The target is a DUF2059 domain-containing protein from Bacteroidota. The site is mostly helical: an alanine-rich stretch near the N-terminus, dotted with lysines and aliphatic side chains, together with neighbouring residues from later in the chain. Every structure and outcome here reflects how a prediction sees the interface, and none comes from a laboratory measurement.

Target sequence: MKRTFFILASLLVIVGHAQSQVKLDKAVKAASSAGFDVKSITNSVMQTLVPSLNLTSTQKPGITDIVSGFLTKKADILPLKASNPTSYKSKFGSLFGSLKSQLGGALTSGQLTKFLSLKPKTDSPSNVLSNLFY

Starting binder, an 89-residue helical minibinder: SMEMAVPEKIAELADFVLELVELAKKKPQFKRKVLDIAMELKKINRKHDKVRAKYAGDPKKLRREARKIYNELENLEKRMRALKAAILQ

Predicted structure:
Amino acid sequence: MKRTFFILASLLVIVGHAQSQVKLDKAVKAASSAGFDVKSITNSVMQTLVPSLNLTSTQKPGITDIVSGFLTKKADILPLKASNPTSYKSKFGSLFGSLKSQLGGALTSGQLTKFLSLKPKTDSPSNVLSNLFY
Amino acid sequence: SMEMAVPEKIAELADFVLELVELAKKKPQFKRKVLDIAMELKKINRKHDKVRAKYAGDPKKLRREARKIYNELENLEKRMRALKAAILQ
């Protein structure tokens, strides 16, 4: 009799927890997709980078693809920034290394140096370049 | 029990995030704030997972620490209600 009550109570806790995790994952995915719009952020980043780096018309498509690809991969790890900041920092470091390498292949050395100098002093959502550096 | 209350509140606030995502479609300036709230909910959920793991053998401490998690969820809910009011304004 008492064991049946404890078993049922334990099952309710397990089911409730599982349901909460499914709903949380769905909500975080929806909020991330809406609040981290890769296409819109790519366009805003390029509006800054084209004049700042004096990009040629020949360079623009390749740099756009590199930035878009990076932001797509960043979107996949973005939930870790809140849930596991140490893991986020490690995975972001790897993504940024790849970004820098790809930009180095598409930019002159002077343009790459200028790009790296554009890093914002702090992670600020209002500074569009924070999306590349944080 | 608090073991049920925290998951239920997390699920409730996850549904609230989805509501805020929908409301922010018409006012894009709020979309980042909705994302920040979702990330905070995820962070609180991770804290709860750690509390459950750390105090699995101590039901009294588990209830006490889970109550602190529940209070964080209530505080987040207040932020979400304020954001909803701002979006609807």

At the outset, binder helix 1 runs along the target from L12 to A31. Helix 2 runs back over much of the same stretch and also reaches target A82 to N84. Each design is made from the current lead, initially this starting binder, and compared with it.

## Design 1: P7I

P7I leaves predicted affinity about where it was. The proline, early in binder helix 1, rests against target H17, and isoleucine keeps that contact while adding G16. Meanwhile binder E3, M4 and I10 lose their contacts with target V13, L12 and S20, respectively. The gain and losses may simply cancel, and the mutation is not kept.

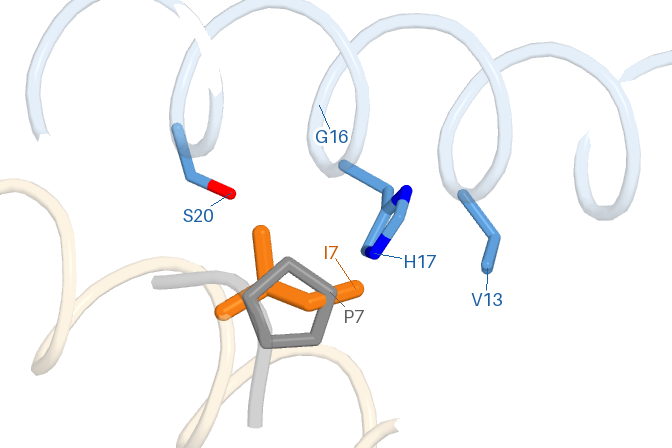
P7I beside target V13, G16, H17 and S20, with the old side chain in gray, the new one in orange and target residues in blue. Throughout, dashed lines are the polar contacts of just the one model drawn; the discussion ignores those that don't recur across predictions.

## Design 2: I69V

I69V is computed to be neutral. This position lies in binder helix 3, where neither side chain makes steady contact with the target. Trimming one carbon away from the interface appears to matter little, and the starting binder remains the current lead.

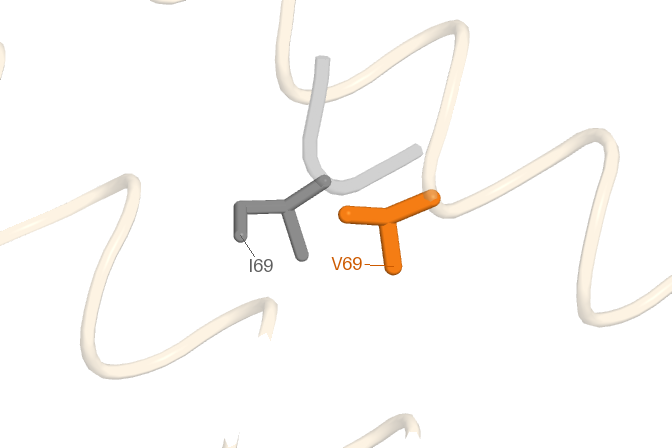
I69V, with no target residue near enough to be drawn.

## Design 3: L18W and I37L

Together, L18W and I37L come out level with the current lead in the prediction. In helix 1, binder L18 lies against target K26 and A27, and the larger tryptophan extends to A30 as well. Position 37, in helix 2, has no lasting target contact with either side chain. Elsewhere, some packing on target L12 and S20 goes, as does the hydrogen bond from binder R46 to the target S83 backbone. There seems to be room for the ring, but the pair brings no net benefit and is dropped.

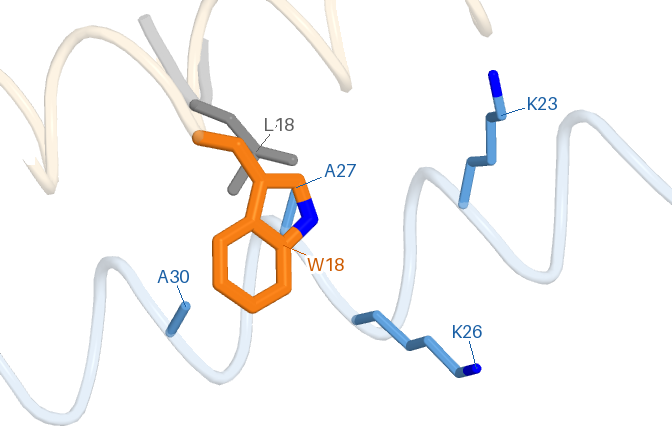
L18W with target K23, K26, A27 and A30.

## Design 4: P7I and I10T

Combining P7I with I10T makes no appreciable difference to predicted affinity. Binder I7 again covers target G16 and H17. One turn along, I10 had packed against target S20 and L24, whereas the smaller, more polar threonine only grazes L24. Contacts with target L12 and V13 and the hydrogen bond to S83 also disappear. That these losses are tolerated suggests the beginning of helix 1 contributes little. Neither mutation is retained.

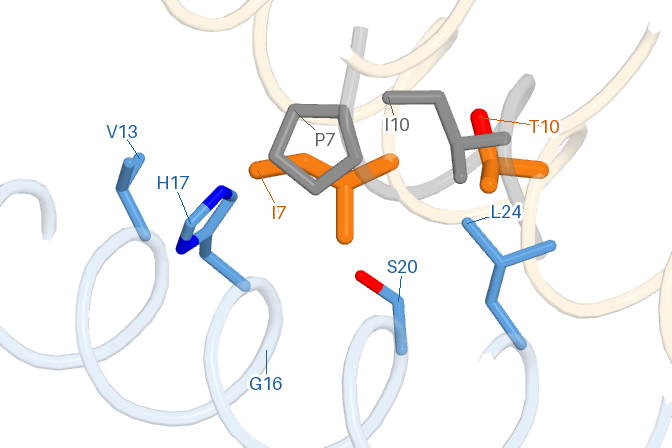
P7I and I10T with target V13, G16, H17, S20 and L24.

## Design 5: A11Y and A14V

With A11Y and A14V, predicted affinity decreases. Both helix 1 positions actually touch more of the target: position 11 goes from target S20 alone to Q19, S20 and K23, and position 14 adds target L24 to K23. However, binder E3, M4 and P7 lose contacts with target V13, L12 and H17. The added bulk may lever that end of the helix away, though the effect cannot be assigned to either mutation. The current lead stands.

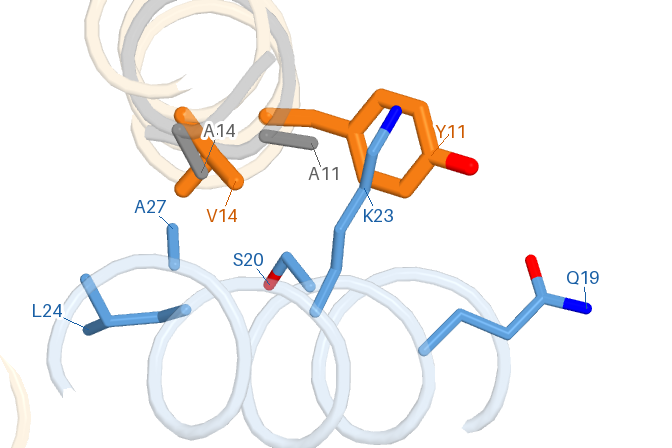
A11Y and A14V with target Q19, S20, K23, L24 and A27.

## Design 6: K42A

K42A comes out far ahead in the prediction. The lysine, in binder helix 2, had packed against target L24, V28 and S83 and formed a salt bridge with D25. Alanine gives all of that up and sits against target A82, while binder R46 shifts its hydrogen bond from the backbone of target S83 to that of A82.

A plausible reading is that holding a long, charged side chain beside hydrophobic residues costs more than the salt bridge repays, and that a methyl group lets the helix settle more comfortably. This design becomes the current lead.

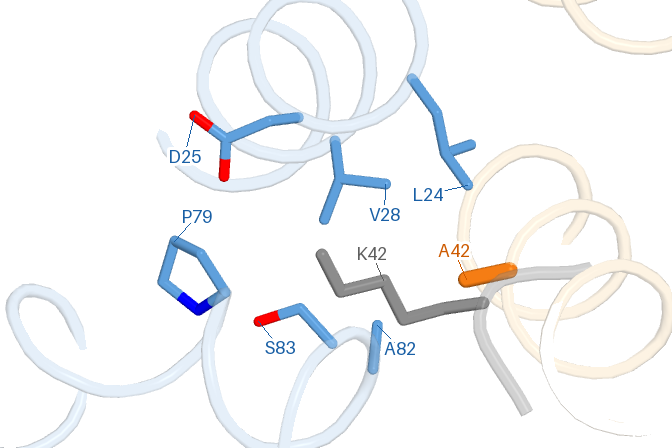
K42A with target L24, D25, V28, P79, A82 and S83.

## Design 7: A14W and D49E

Adding A14W and D49E is computed to be favorable. Binder A14 touched only target K23, but tryptophan spreads across K23, L24, A27 and V28, a largely nonpolar patch well suited to a broad ring. In helix 2, D49 only brushed target H17 and Q21, and glutamate has no steady partner. Binder A11 gains contact with target K23 and binder V21 with target A30, while the start of helix 1 lets go of target V13 and H17.

The contacts point toward the tryptophan, but no design separates the two mutations. Both join K42A in the current lead.

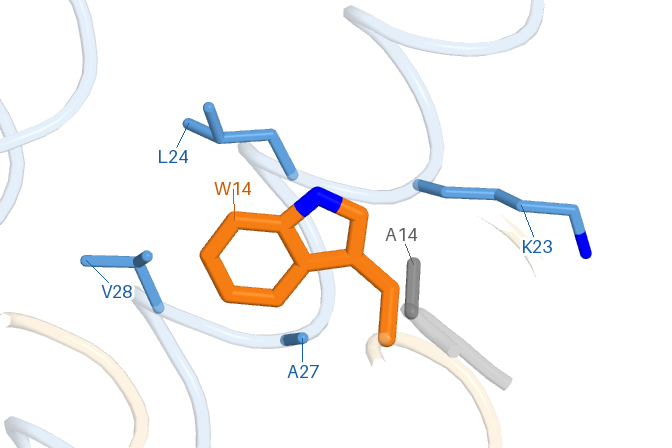
A14W with target K23, L24, A27 and V28.

## Design 8: R32A

Predicted affinity is essentially unchanged by R32A. In the current lead this helix 2 arginine donates a hydrogen bond to target N131, whereas alanine just skims target G35. The bond therefore looks dispensable, perhaps because water can satisfy the same groups. The current lead keeps its arginine.

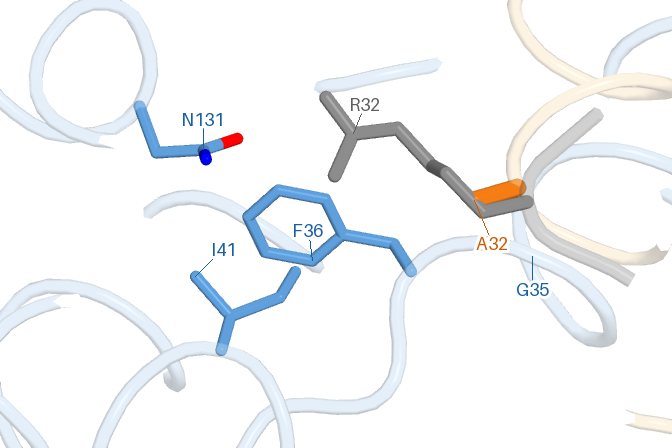
R32A with target G35, F36, I41 and N131.

## Design 9: A11W and K31N

The pair A11W and K31N is computed to be strongly unfavorable. Binder A11 had nestled against target K23, and binder K31, in helix 2, against target A34. The variant cannot be placed reliably on the target, so there are no new contacts to interpret. Tryptophan may be too large, or asparagine may lack the aliphatic reach of lysine, or both. Neither is carried forward.

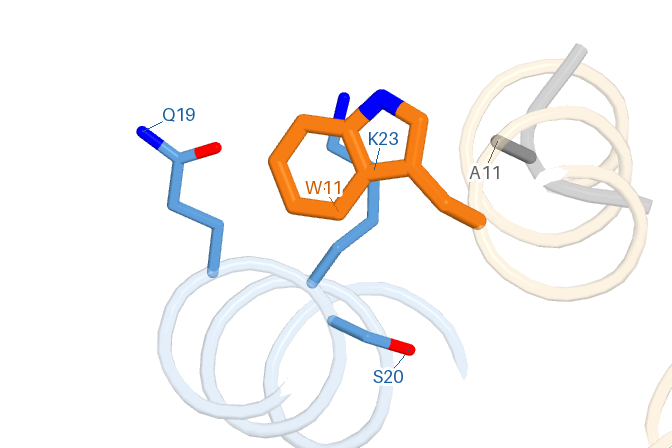
A11W with target Q19, S20 and K23.

## Design 10: L18N and M39S

Predicted affinity decreases sharply with L18N and M39S. In the current lead, binder L18 covers target K26 and A27, while M39 reaches from helix 2 to target L78, K81 and A82. No trustworthy arrangement of the complex emerges for the variant. Polar replacements probably strip hydrophobic packing from both helices, although their individual shares are unknown. Both are discarded.

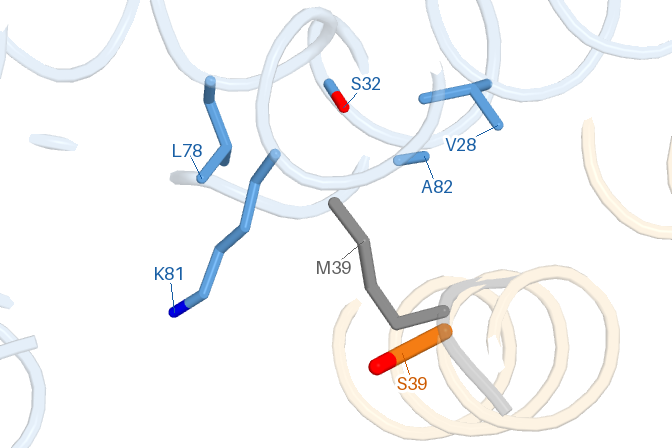
M39S, laid onto the earlier design's pose, with target V28, S32, L78, K81 and A82.

## Design 11: L35I

L35I falls far behind in the prediction. Binder L35, in helix 2, fits against target A31, S32, G35 and F36, where the target helix gives way to a loop. With isoleucine, the binding mode becomes uncertain. The two side chains have the same size and similar hydrophobicity, so shape is the likely issue: isoleucine branches next to the backbone and may be unable to occupy the same niche. Leucine stays.

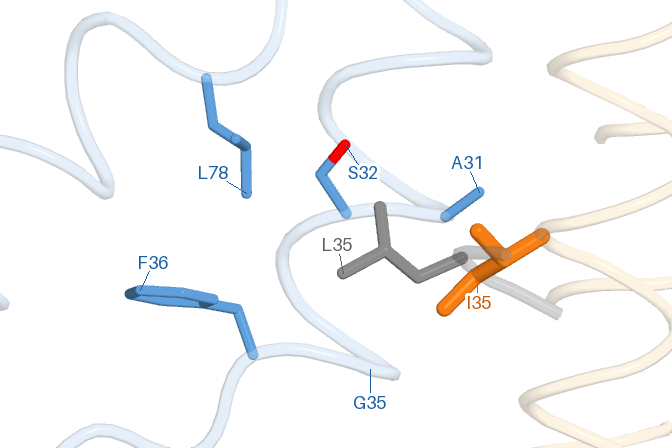
L35I with target A31, S32, G35, F36 and L78.

## Design 12: A38G

A38G brings a large decrease in predicted affinity. Binder A38 makes only glancing contact with target A31, as glycine does with target V28. The hydrogen bond from binder R32 to target N131 is lost, while helix 1 regains contacts with target V13 and S20. These changes do not explain so large an effect. Glycine's flexibility may instead destabilize the middle of helix 2, and the mutation is not kept.

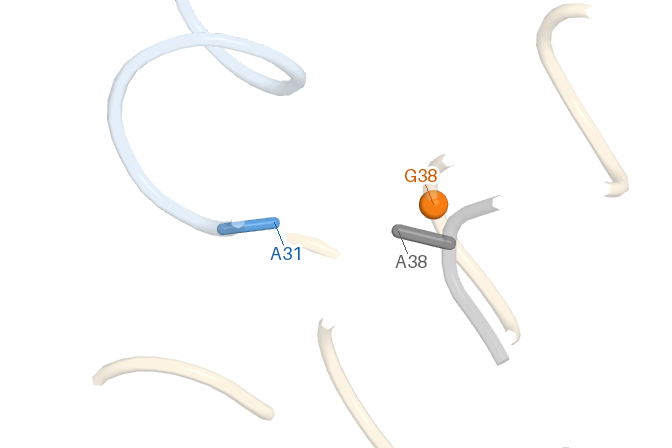
A38G with target A31.

## Design 13: L18H and R52H

The design carrying L18H and R52H comes out far behind in the prediction. Binder L18 had packed on target K26 and A27, while R52, late in helix 2, scarcely reached target H17. The variant has no dependable docked structure. Replacing the leucine with a more polar ring seems the likelier cause, given the arginine's marginal contact, but the pair leaves that unresolved. The current lead is unchanged.

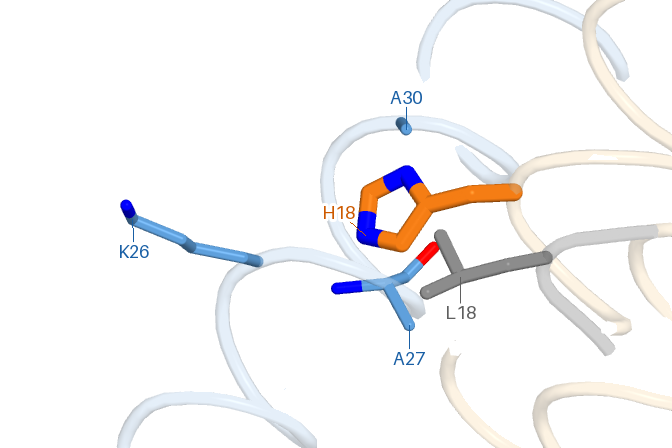
L18H with target K26, A27 and A30.

## Design 14: K31L

K31L is computed to be highly unfavorable. Binder K31 lies against target A34, and with leucine the prediction no longer settles on a convincing complex. A leucine beside an alanine looks chemically reasonable, so the contact alone offers no explanation. Lysine's slender, flexible chain or its charge may be needed at this edge of the site, and it is retained.

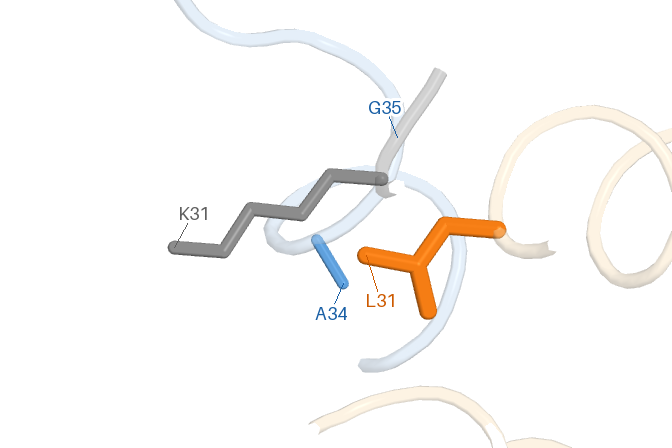
K31L with target A34 and G35.

## Design 15: L35I and A38T

When L35I is paired with A38T, predicted affinity decreases steeply. Binder L35 had fitted among target A31, S32, G35 and F36, with binder A38 lightly touching A31, and the variant's position on the target is unclear. L35I alone already produces a large drop, so all we learn of threonine, another residue branched next to the backbone, is that it offers no rescue. Neither mutation is adopted.

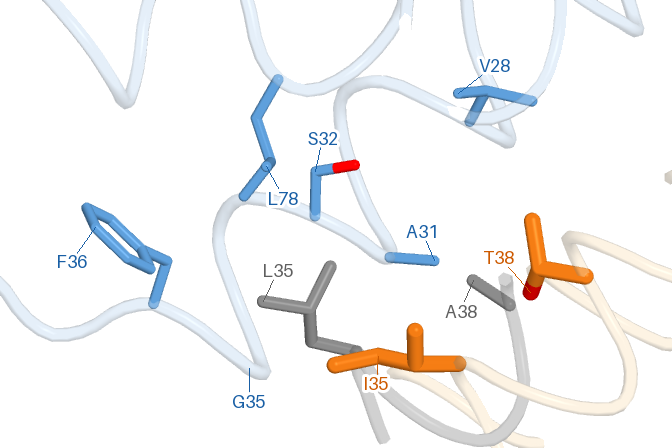
L35I and A38T with target V28, A31, S32, G35, F36 and L78.

## Design 16: R32E and R52K

R32E with R52K lands far behind the current lead in the prediction. Binder R32 had hydrogen-bonded to target N131 and binder R52 had grazed target H17, but the new side chains cannot be located with confidence. Since alanine is tolerated at position 32, losing that bond is unlikely to be the whole story. A negative charge there may be unwelcome on this lysine-rich target, though a contribution from the conservative R52K cannot be excluded. Both arginines stay.

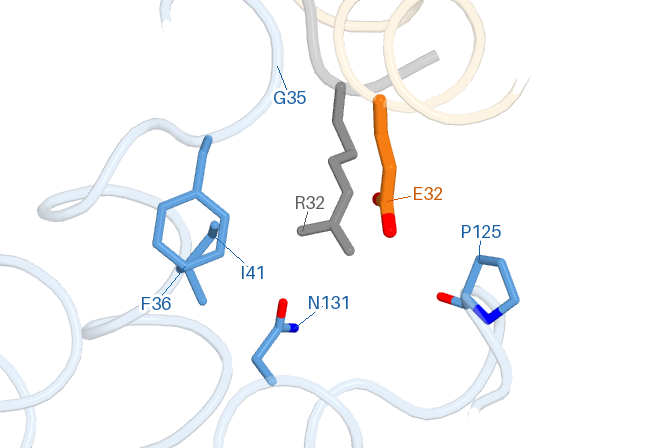
R32E with target G35, F36, I41, P125 and N131.

## Design 17: R46L

R46L is computed to be unfavorable. From helix 2, binder R46 donates a hydrogen bond to the backbone of target A82 and leans on P85. Leucine cannot make that bond and only just reaches P85, which plausibly accounts for the decline. The mutation is set aside.

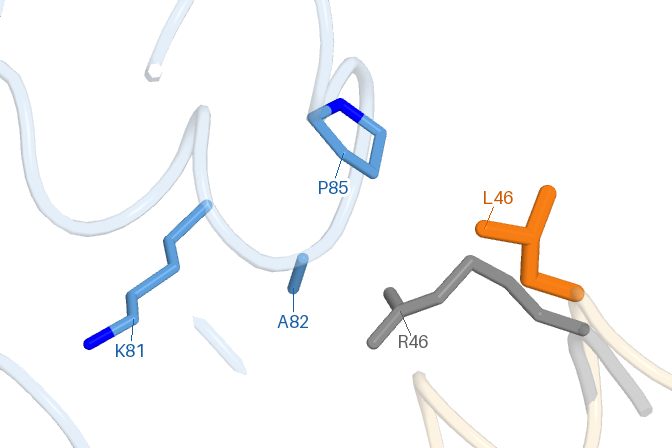
R46L with target K81, A82 and P85.

## What the predictions favor

The best design overall is design 7, which carries A14W, K42A and D49E. Its predicted affinity is far above that of the starting binder, and its interface is modelled with confidence.

Final binder: SMEMAVPEKIAELWDFVLELVELAKKKPQFKRKVLDIAMELAKINRKHEKVRAKYAGDPKKLRREARKIYNELENLEKRMRALKAAILQ

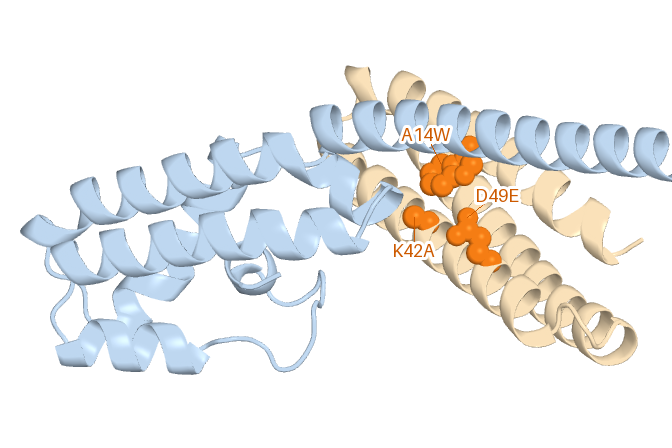
The whole final complex, with the target in pale blue, the binder in pale orange and the side chains changed by A14W, K42A and D49E as orange spheres.

The predictions favor two binder helices presenting a closely fitted, mostly nonpolar face to target K23 through F36 and to the patch from L78 to P85. On helix 1, that means a broad aromatic at position 14, with the caveat that it arrived alongside D49E, and hydrophobic side chains at 17, 18 and 21. Binder D15 adds a salt bridge to target K23. Designs with a bulky aromatic at 11 or a polar residue at 18 fare poorly, though always in the company of a second mutation.

On helix 2, where single mutations give firmer evidence, the predictions favor lysine over leucine at 31, leucine over isoleucine at 35, and alanine over glycine at 38. They prefer a small alanine to a salt-bridging lysine at 42, and an arginine able to reach the target backbone at 46. Paired mutations suggest keeping a hydrophobic methionine at 39 and avoiding an acid at 32. The substitutions tried at binder positions 7, 10, 37 and 69 make little computed difference, whereas in the stretch of helix 2 facing the target, even moving or removing a methyl group can be costly.